# Fitting a nanobody to a response regulatory domain

The starting design was a nanobody (VHH) modelled against a response regulatory domain-containing protein from Candidatus Portnoybacteria. Every structure and binding outcome here was predicted, and nothing was measured.

Target sequence: MSKMRILLIEEAQWASDKELRDSLKNSPQIDIISGGFEKAAELIGSWNVDCVVIDACRGLNRQVSTESEAREIRKMFKGNLIAISDIPYNRIPLKRACCQYDCSKGRLAELLIRLSQQFPKDQAKKNLPAVA

Starting nanobody: QVQLQESGGGLVQPGGSLRLSCAASGRTFDTVGMSWFRQAPGKEREFVAVAFWLIGKTFYADSVQGRFTVSRDDAKNTVYLQMNSLKPEDTAVYYCAIRVARDGYRPYTYWGQGTQVTVSS

A model of the two together, with the target as the first chain:
Amino acid sequence: MSKMRILLIEEAQWASDKELRDSLKNSPQIDIISGGFEKAAELIGSWNVDCVVIDACRGLNRQVSTESEAREIRKMFKGNLIAISDIPYNRIPLKRACCQYDCSKGRLAELLIRLSQQFPKDQAKKNLPAVA
Amino acid sequence: QVQLQESGGGLVQPGGSLRLSCAASGRTFDTVGMSWFRQAPGKEREFVAVAFWLIGKTFYADSVQGRFTVSRDDAKNTVYLQMNSLKPEDTAVYYCAIRVARDGYRPYTYWGQGTQVTVSS
Repeated sequence: MSKMRILLIEEAQWASDKELRDSLKNSPQIDIISGGFEKAAELIGSWNVDCVVIDACRGLNRQVSTESEAREIRKMFKGNLIAISDIPYNRIPLKRACCQYDCSKGRLAELLIRLSQQFPKDQAKKNLPAVA
Repeated sequence: QVQLQESGGGLVQPGGSLRLSCAASGRTFDTVGMSWFRQAPGKEREFVAVAFWLIGKTFYADSVQGRFTVSRDDAKNTVYLQMNSLKPEDTAVYYCAIRVARDGYRPYTYWGQGTQVTVSS
């Protein structure tokens, strides 16, 4: 089964990937990896990522917008970008800059399930060699 | 559509060098970069390197860091993989790939046909 691969970009101290994986236990079509902003380019390049989720805030007190990081990610990745934050105003800069979707952290699993069901998995012809 | 053709593979002794080429034709201007992957018999395809055009950065798998280098010739729409200090474990079919995606769609990958690299001790 070909899975929809999600890259979740967030700081380690605010990591939400465990809760998200628990919410997606009954959705085997969705696979998640997570990493910090410093690893985004490497993960996008080395892992066949379908969608990127970006924590809209960073820093010890969550006061720093990640708009600039999201703009850099857009230069490396043209698929769907999702801005997440439990504070809606924090998502606005990312939506205006480059993200197609936004939601609270608690609503992320629902959004990902919807996306996995509504968009074609791949419109390009699959041309992997037969021996592979 | 995009077509990718690898070349430059062959047989080389350990410690030797090879330079692979990936020539792209078709509509490649919408891509964000080009990647190299490899697959040894009976193993899963693995990442080797990626070059991102807009940020001017290249990233390598740990197993090849410091030995392999990506370069490009924009005039020829061609990307190169320079492989130095080759080891028997580098033996594989090497593929170039371009990821194409737009907002609202899941990305997809165009793959080349592959070129065989054999490092024989």

Numbering runs sequentially along each chain, without an antibody scheme. The binder's CDR2 loop lay across two target helices, one carrying A41, I44 and G45, the other K75 and M76. CDR3 reached the target's loops around N48, D50 and F77, while CDR1 touched target M76 and K78. Each mutant was built from and compared with the best design so far, called the reference.

## CDR3 and the target's loops

The first mutant changed P to Y at position 107 and Y to M at position 108. The proline had rested against target D50 and F77, the tyrosine against D122. With these mutations, the binder was predicted to rank below the starting design, which remained the reference. No reliable pose emerged. Losing proline's rigidity may have unsettled CDR3, but either mutation could have been responsible.

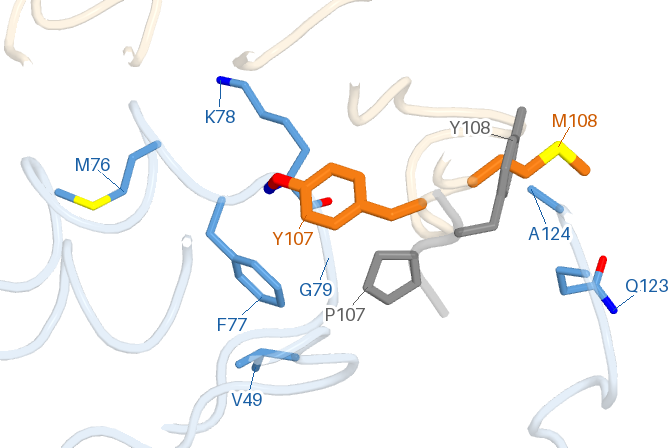
P to Y at 107 and Y to M at 108 near target F77, K78 and Q123, with old side chains gray, new ones orange and target residues blue. Each close-up shows one of several predicted models, with close polar atoms joined by dashes; the text goes by what most predictions agree on, which may be fewer bonds.

## CDR2 and the helical face

Next came G to S at position 33, in CDR1, and L to E at position 54, in CDR2. The glycine had no steady target contact, and the leucine lay against target K75. The predicted effect was stronger binding, and this mutant became the reference.

Binder E54 still touched K75 and added a salt bridge to target K78, while S33 found no lasting partner. An acid beside two lysines is a plausible explanation, although CDR3 contacts also shifted and the serine could have helped indirectly.

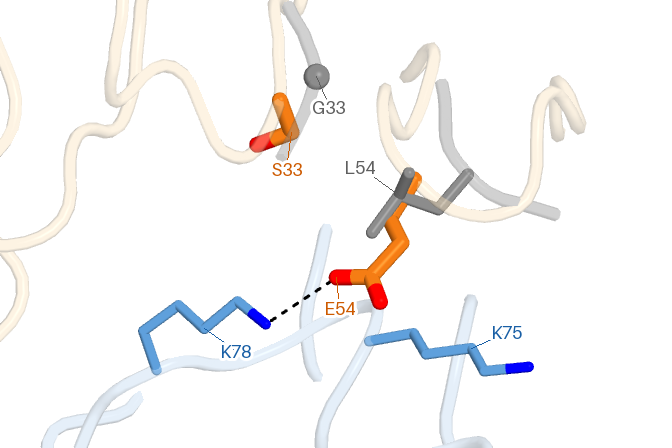
L to E at 54 and G to S at 33, with target K75 and K78.

F to V at position 52 was paired with R to Y at position 99. The phenylalanine had covered target A41, I44 and M76, and the CDR3 arginine had hydrogen-bonded to target N48 and the backbone of I44. The modelled interface was far less stable, so the pair was dropped. The binder could not be placed with confidence. Valine may have been too small for the hydrophobic patch, or tyrosine too bulky at 99.

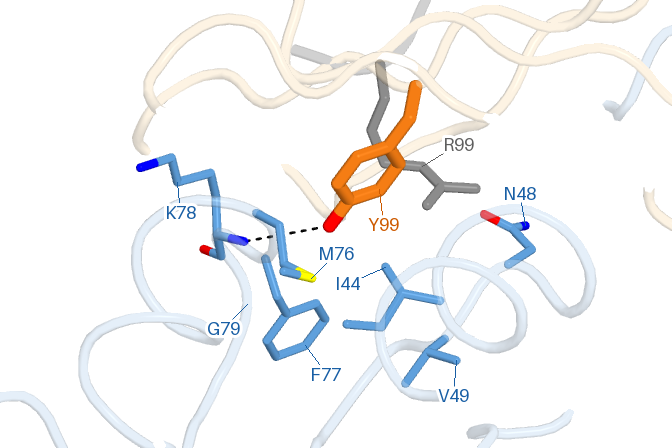
R to Y at 99, near target I44, N48 and V49.

The same residues, with the same contacts, were then changed differently: F to Y at position 52 and R to K at position 99. The prediction was improved binding, and both mutations were carried forward.

Binder Y52 stayed against target A41 and M76 and added hydrogen bonds to the backbone of A41 and G45. Binder K99 kept the bond to target I44 but not to N48. Tyrosine probably suits this spot because its ring covers nonpolar surface while its hydroxyl reaches the backbone, though its effect was not separated from the lysine's.

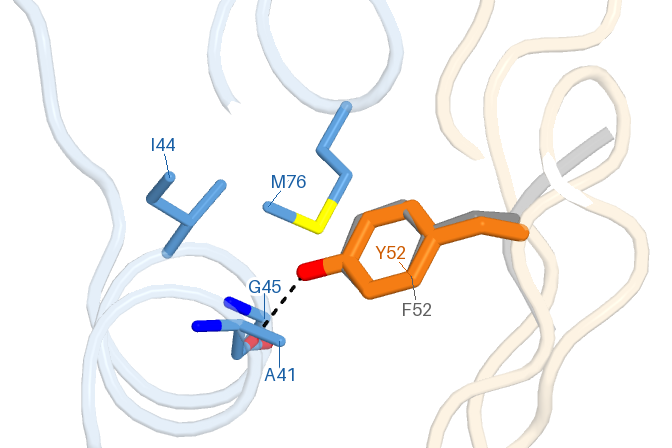
F to Y at 52, with target A41, I44, G45 and M76.

Another mutant combined V to I at position 50 with K to S at position 99. The valine had touched target G45, and the lysine had bonded to the I44 backbone. Under these mutations, predicted binding was essentially unaffected, and the reference stayed.

Binder I50 only grazed target A41 and G45, and S99 made no steady contact. Binder R106 lost its salt bridge to target D50, while CDR3 gained contacts with target G79, Q100 and P120. Those gains may have offset the losses, and a positive charge at 99 appeared dispensable.

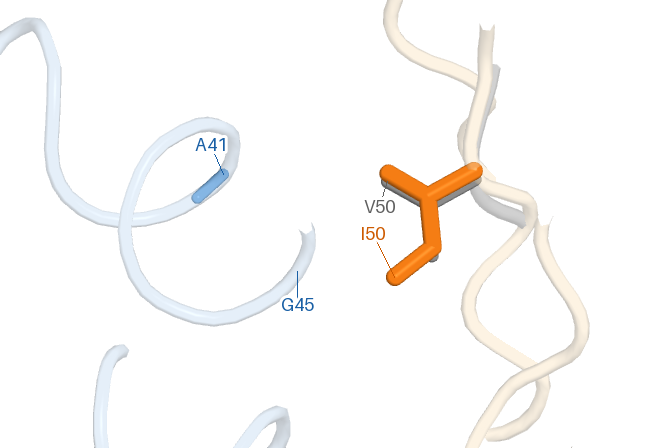
V to I at 50, beside target A41 and G45.

E to Y at position 54 came with I to E at position 55. The glutamate had touched target K75 and paired with K78, and the isoleucine had leaned on K75 and M76. This binder ranked far below the reference in the predictions and was set aside. There was no trustworthy pose to inspect. Removing the salt bridge and putting a charge against methionine could both have been costly.

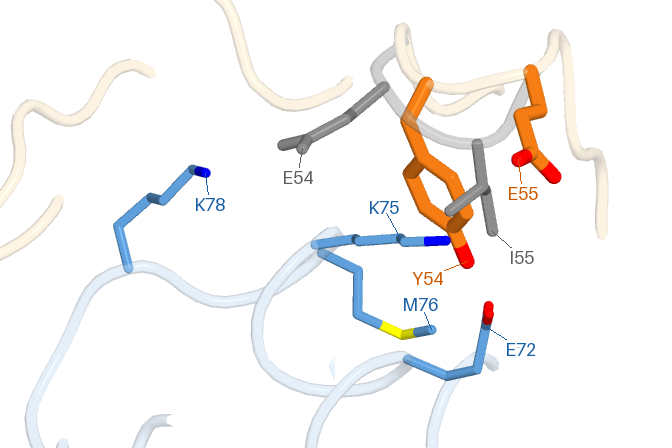
E to Y at 54 and I to E at 55, with target E72, K75, M76 and K78.

Then came Y to H at position 52 and F to Y at position 59. Both old rings had touched target A41, with Y52 also supplying its backbone hydrogen bonds and M76 contact. The computed effect was to weaken binding greatly, and neither mutation was kept. No convincing pose was found. The smaller, more polar histidine may have covered the patch poorly, or the added hydroxyl at 59 may have lacked a partner.

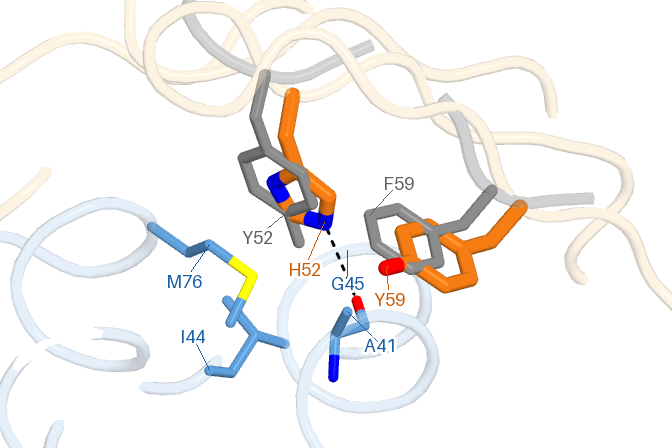
Y to H at 52 and F to Y at 59, around target A41, I44, G45 and M76.

## CDR3 alongside CDR2

In CDR3, R to Y at position 106 was combined with T to E at position 109. The arginine had formed a salt bridge with target D50, and the threonine had just brushed N48. The predicted interface was about as stable as before, so the reference was unchanged.

Binder Y106 lay against target D50 and F119, and E109 made backbone-to-backbone hydrogen bonds with target A124 and K126. These contacts may have made up for the missing salt bridge.

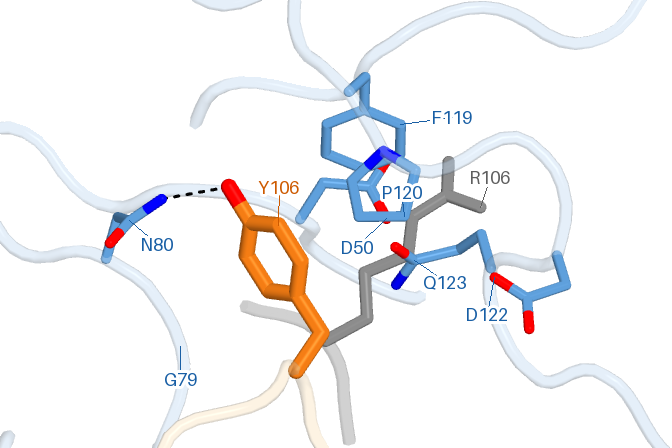
R to Y at 106, near target D50, F119 and P120.

The next mutant changed E to R at position 54, the partner of target K75 and K78, and P to T at position 107, which had rested on target F77. The model indicated severely impaired binding, and the mutant was discarded. Its placement was uncertain. Arginine would be expected to repel the lysines, and threonine may also have loosened CDR3.

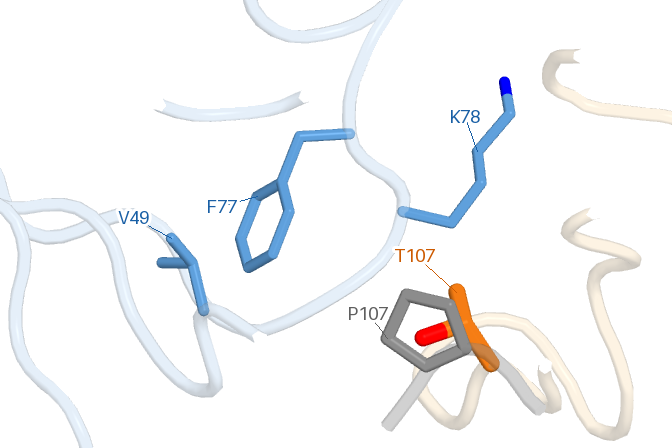
P to T at 107, with target V49, F77 and K78.

V to S at position 50 was tried with Y to L at position 108. The valine had sat against target G45, while the tyrosine only skimmed Q123. Under this pair, predicted binding was far worse, and the reference held. No dependable pose resulted. Since isoleucine had been tolerated at 50, that site may need a nonpolar side chain, although the leucine could also have hurt.

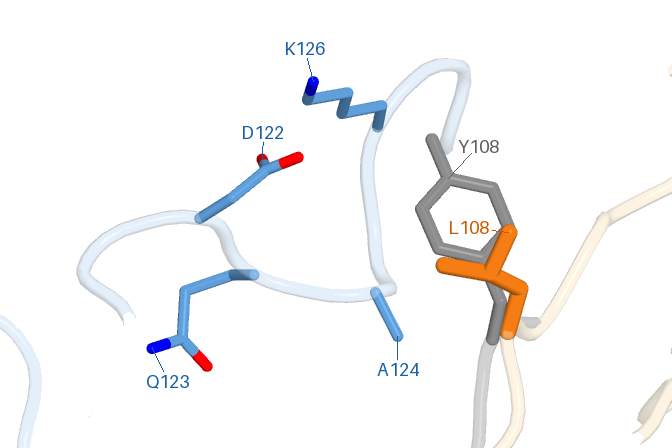
Y to L at 108, laid onto the earlier design's pose, near target D122, Q123, A124 and K126.

I to E at position 55 then returned, alongside Y to Q at position 108. The isoleucine had contacted target K75 and M76, and the tyrosine had lightly touched Q123. The binder was predicted to rank far below the reference and was not kept. It had no well-defined pose. Both mutants carrying E55 had now fared badly, suggesting a preference for a hydrophobic residue there, though the mutation was never tested alone.

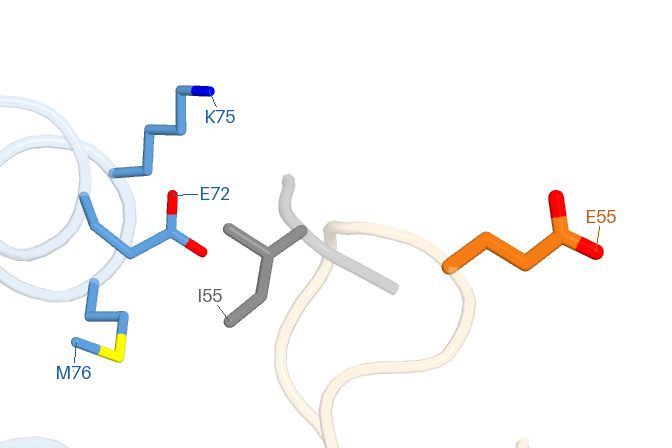
I to E at 55, laid onto the earlier design's pose, with target E72, K75 and M76.

T to A at position 58 accompanied Y to R at position 105. The threonine had no steady contact, and the tyrosine had lain against target P120. Together the mutations were predicted to strengthen binding, giving a new reference.

Binder R105 touched target G79 and Q100 and made a backbone-to-backbone hydrogen bond with G79, while A58 remained unengaged. Binder K99 gained a bond to the backbone of target W47. A reseated CDR3 may have outweighed the cost of bringing R105 near the target's positively charged R74.

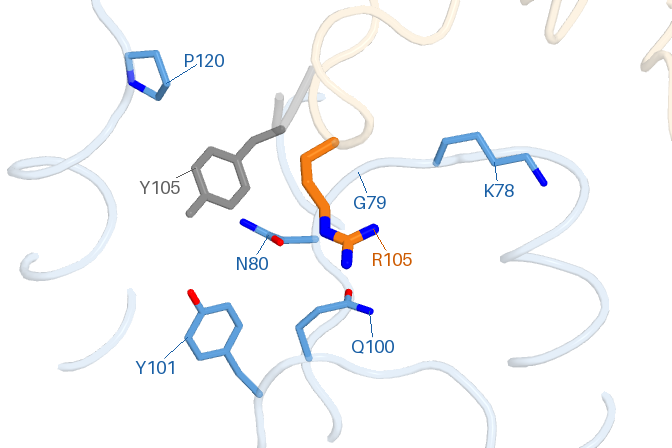
Y to R at 105, among target G79, N80, Q100 and P120.

W to L at position 53 came with Y to K at position 108. The tryptophan had no lasting target contact, and the tyrosine now rested on target K126. The modelled interface was plausibly more stable, and this mutant became the reference.

Binder L53 also lacked a steady partner, and K108 only grazed target N48. Elsewhere, binder K99 gained a hydrogen bond to N48 and R106 gained one to the backbone of target K3, while binder F47 and R105 lost contacts. These exchanges do not clearly explain the improvement.

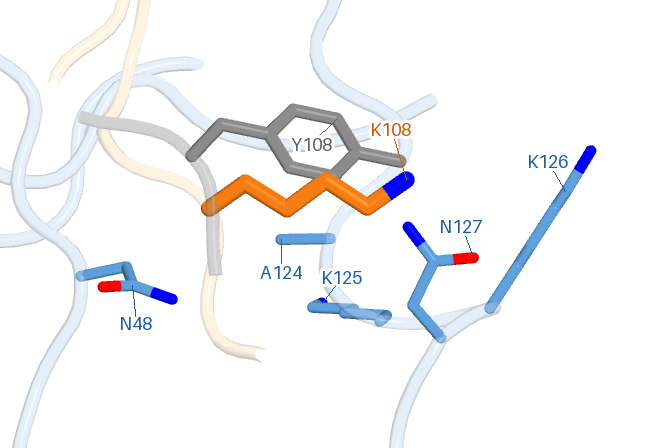
Y to K at 108, with target N48 and A124 through N127.

## Around target M76 and K78

V to I at position 32 was paired with F to M at position 59. Both old residues had touched target M76, and the phenylalanine also met A41. The prediction was heavily impaired binding, so the reference stood. The binder settled into no clear pose. A snug fit around M76 might not accept a larger residue at 32 or the loss of a flat ring at 59.

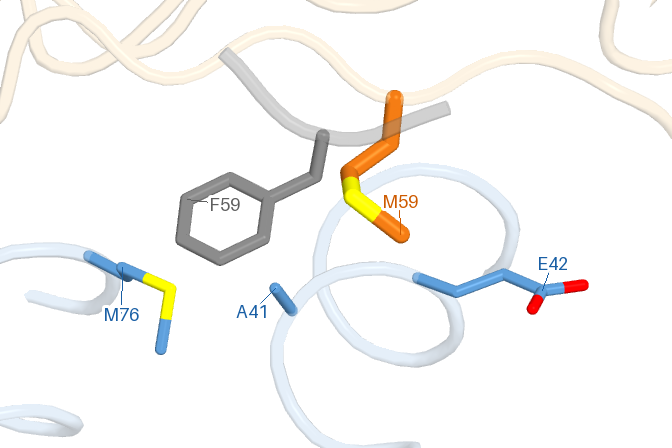
F to M at 59, beside target A41, E42 and M76.

E to D at position 54 was combined with R to Y at position 102. The glutamate had touched target K75 and bridged to K78, and the arginine had formed a salt bridge with target D122. Under these mutations, computed binding was far worse, and neither was kept.

Binder D54 retained the K78 salt bridge but no longer lay against K75, and Y102 had no steady contact. Binder V32 also lost touch with target M76. The shorter acid, the lost D122 pairing or both could account for the drop.

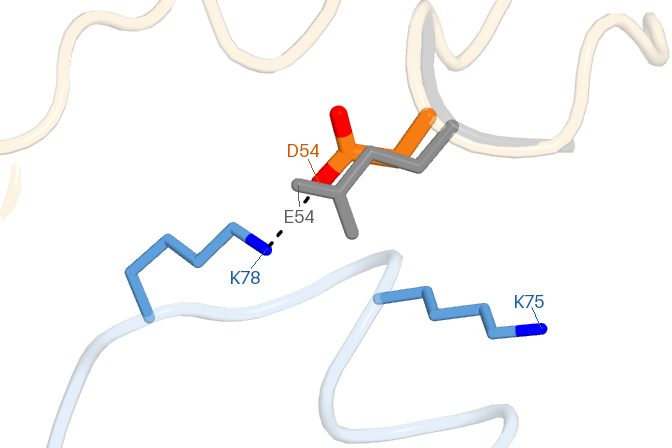
E to D at 54, with target K75 and K78.

## The whole interface

The best design was the reference that introduced L53 and K108, which also carried S33, Y52, E54, A58, K99 and R105. It was predicted to bind far better than the start, with a confidently modelled interface.

Final nanobody: QVQLQESGGGLVQPGGSLRLSCAASGRTFDTVSMSWFRQAPGKEREFVAVAYLEIGKAFYADSVQGRFTVSRDDAKNTVYLQMNSLKPEDTAVYYCAIKVARDGRRPKTYWGQGTQVTVSS

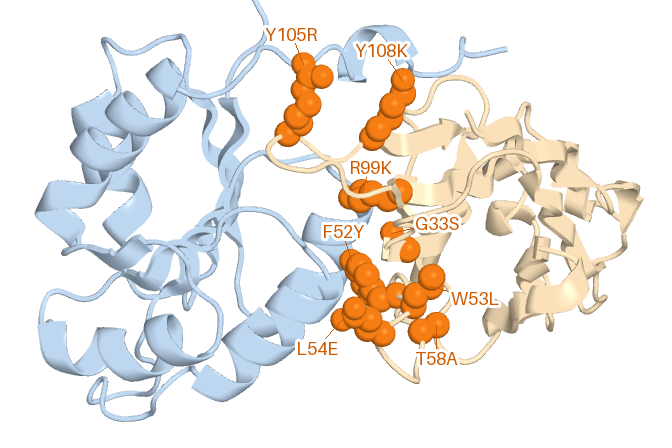
The final complex, with the target pale blue, the binder pale orange and side chains that differ from the start as orange spheres.

The predictions favored a hydrophobic core over target A41, I44 and M76, formed by binder V32, Y52, I55 and F59. They pointed to tyrosine at 52, with its hydrogen bonds to the target backbone, and to valine or isoleucine at 50. Beside that core, they favored glutamate at 54, long enough to lie against target K75 while pairing with K78.

In CDR3, the best design kept P107 on target F77 and R102 paired with target D122, with basic residues at 99, 105 and 108. Serine at 99 and tyrosine at 106 were tolerated in their respective mutants. Because mutations always came in pairs, each preference remains an inference. With that caution, the predictions argued against a smaller side chain at 52, serine at 50, an acid at 55, a basic, aromatic or shorter residue at 54, and replacing V32, F59, R102 or P107.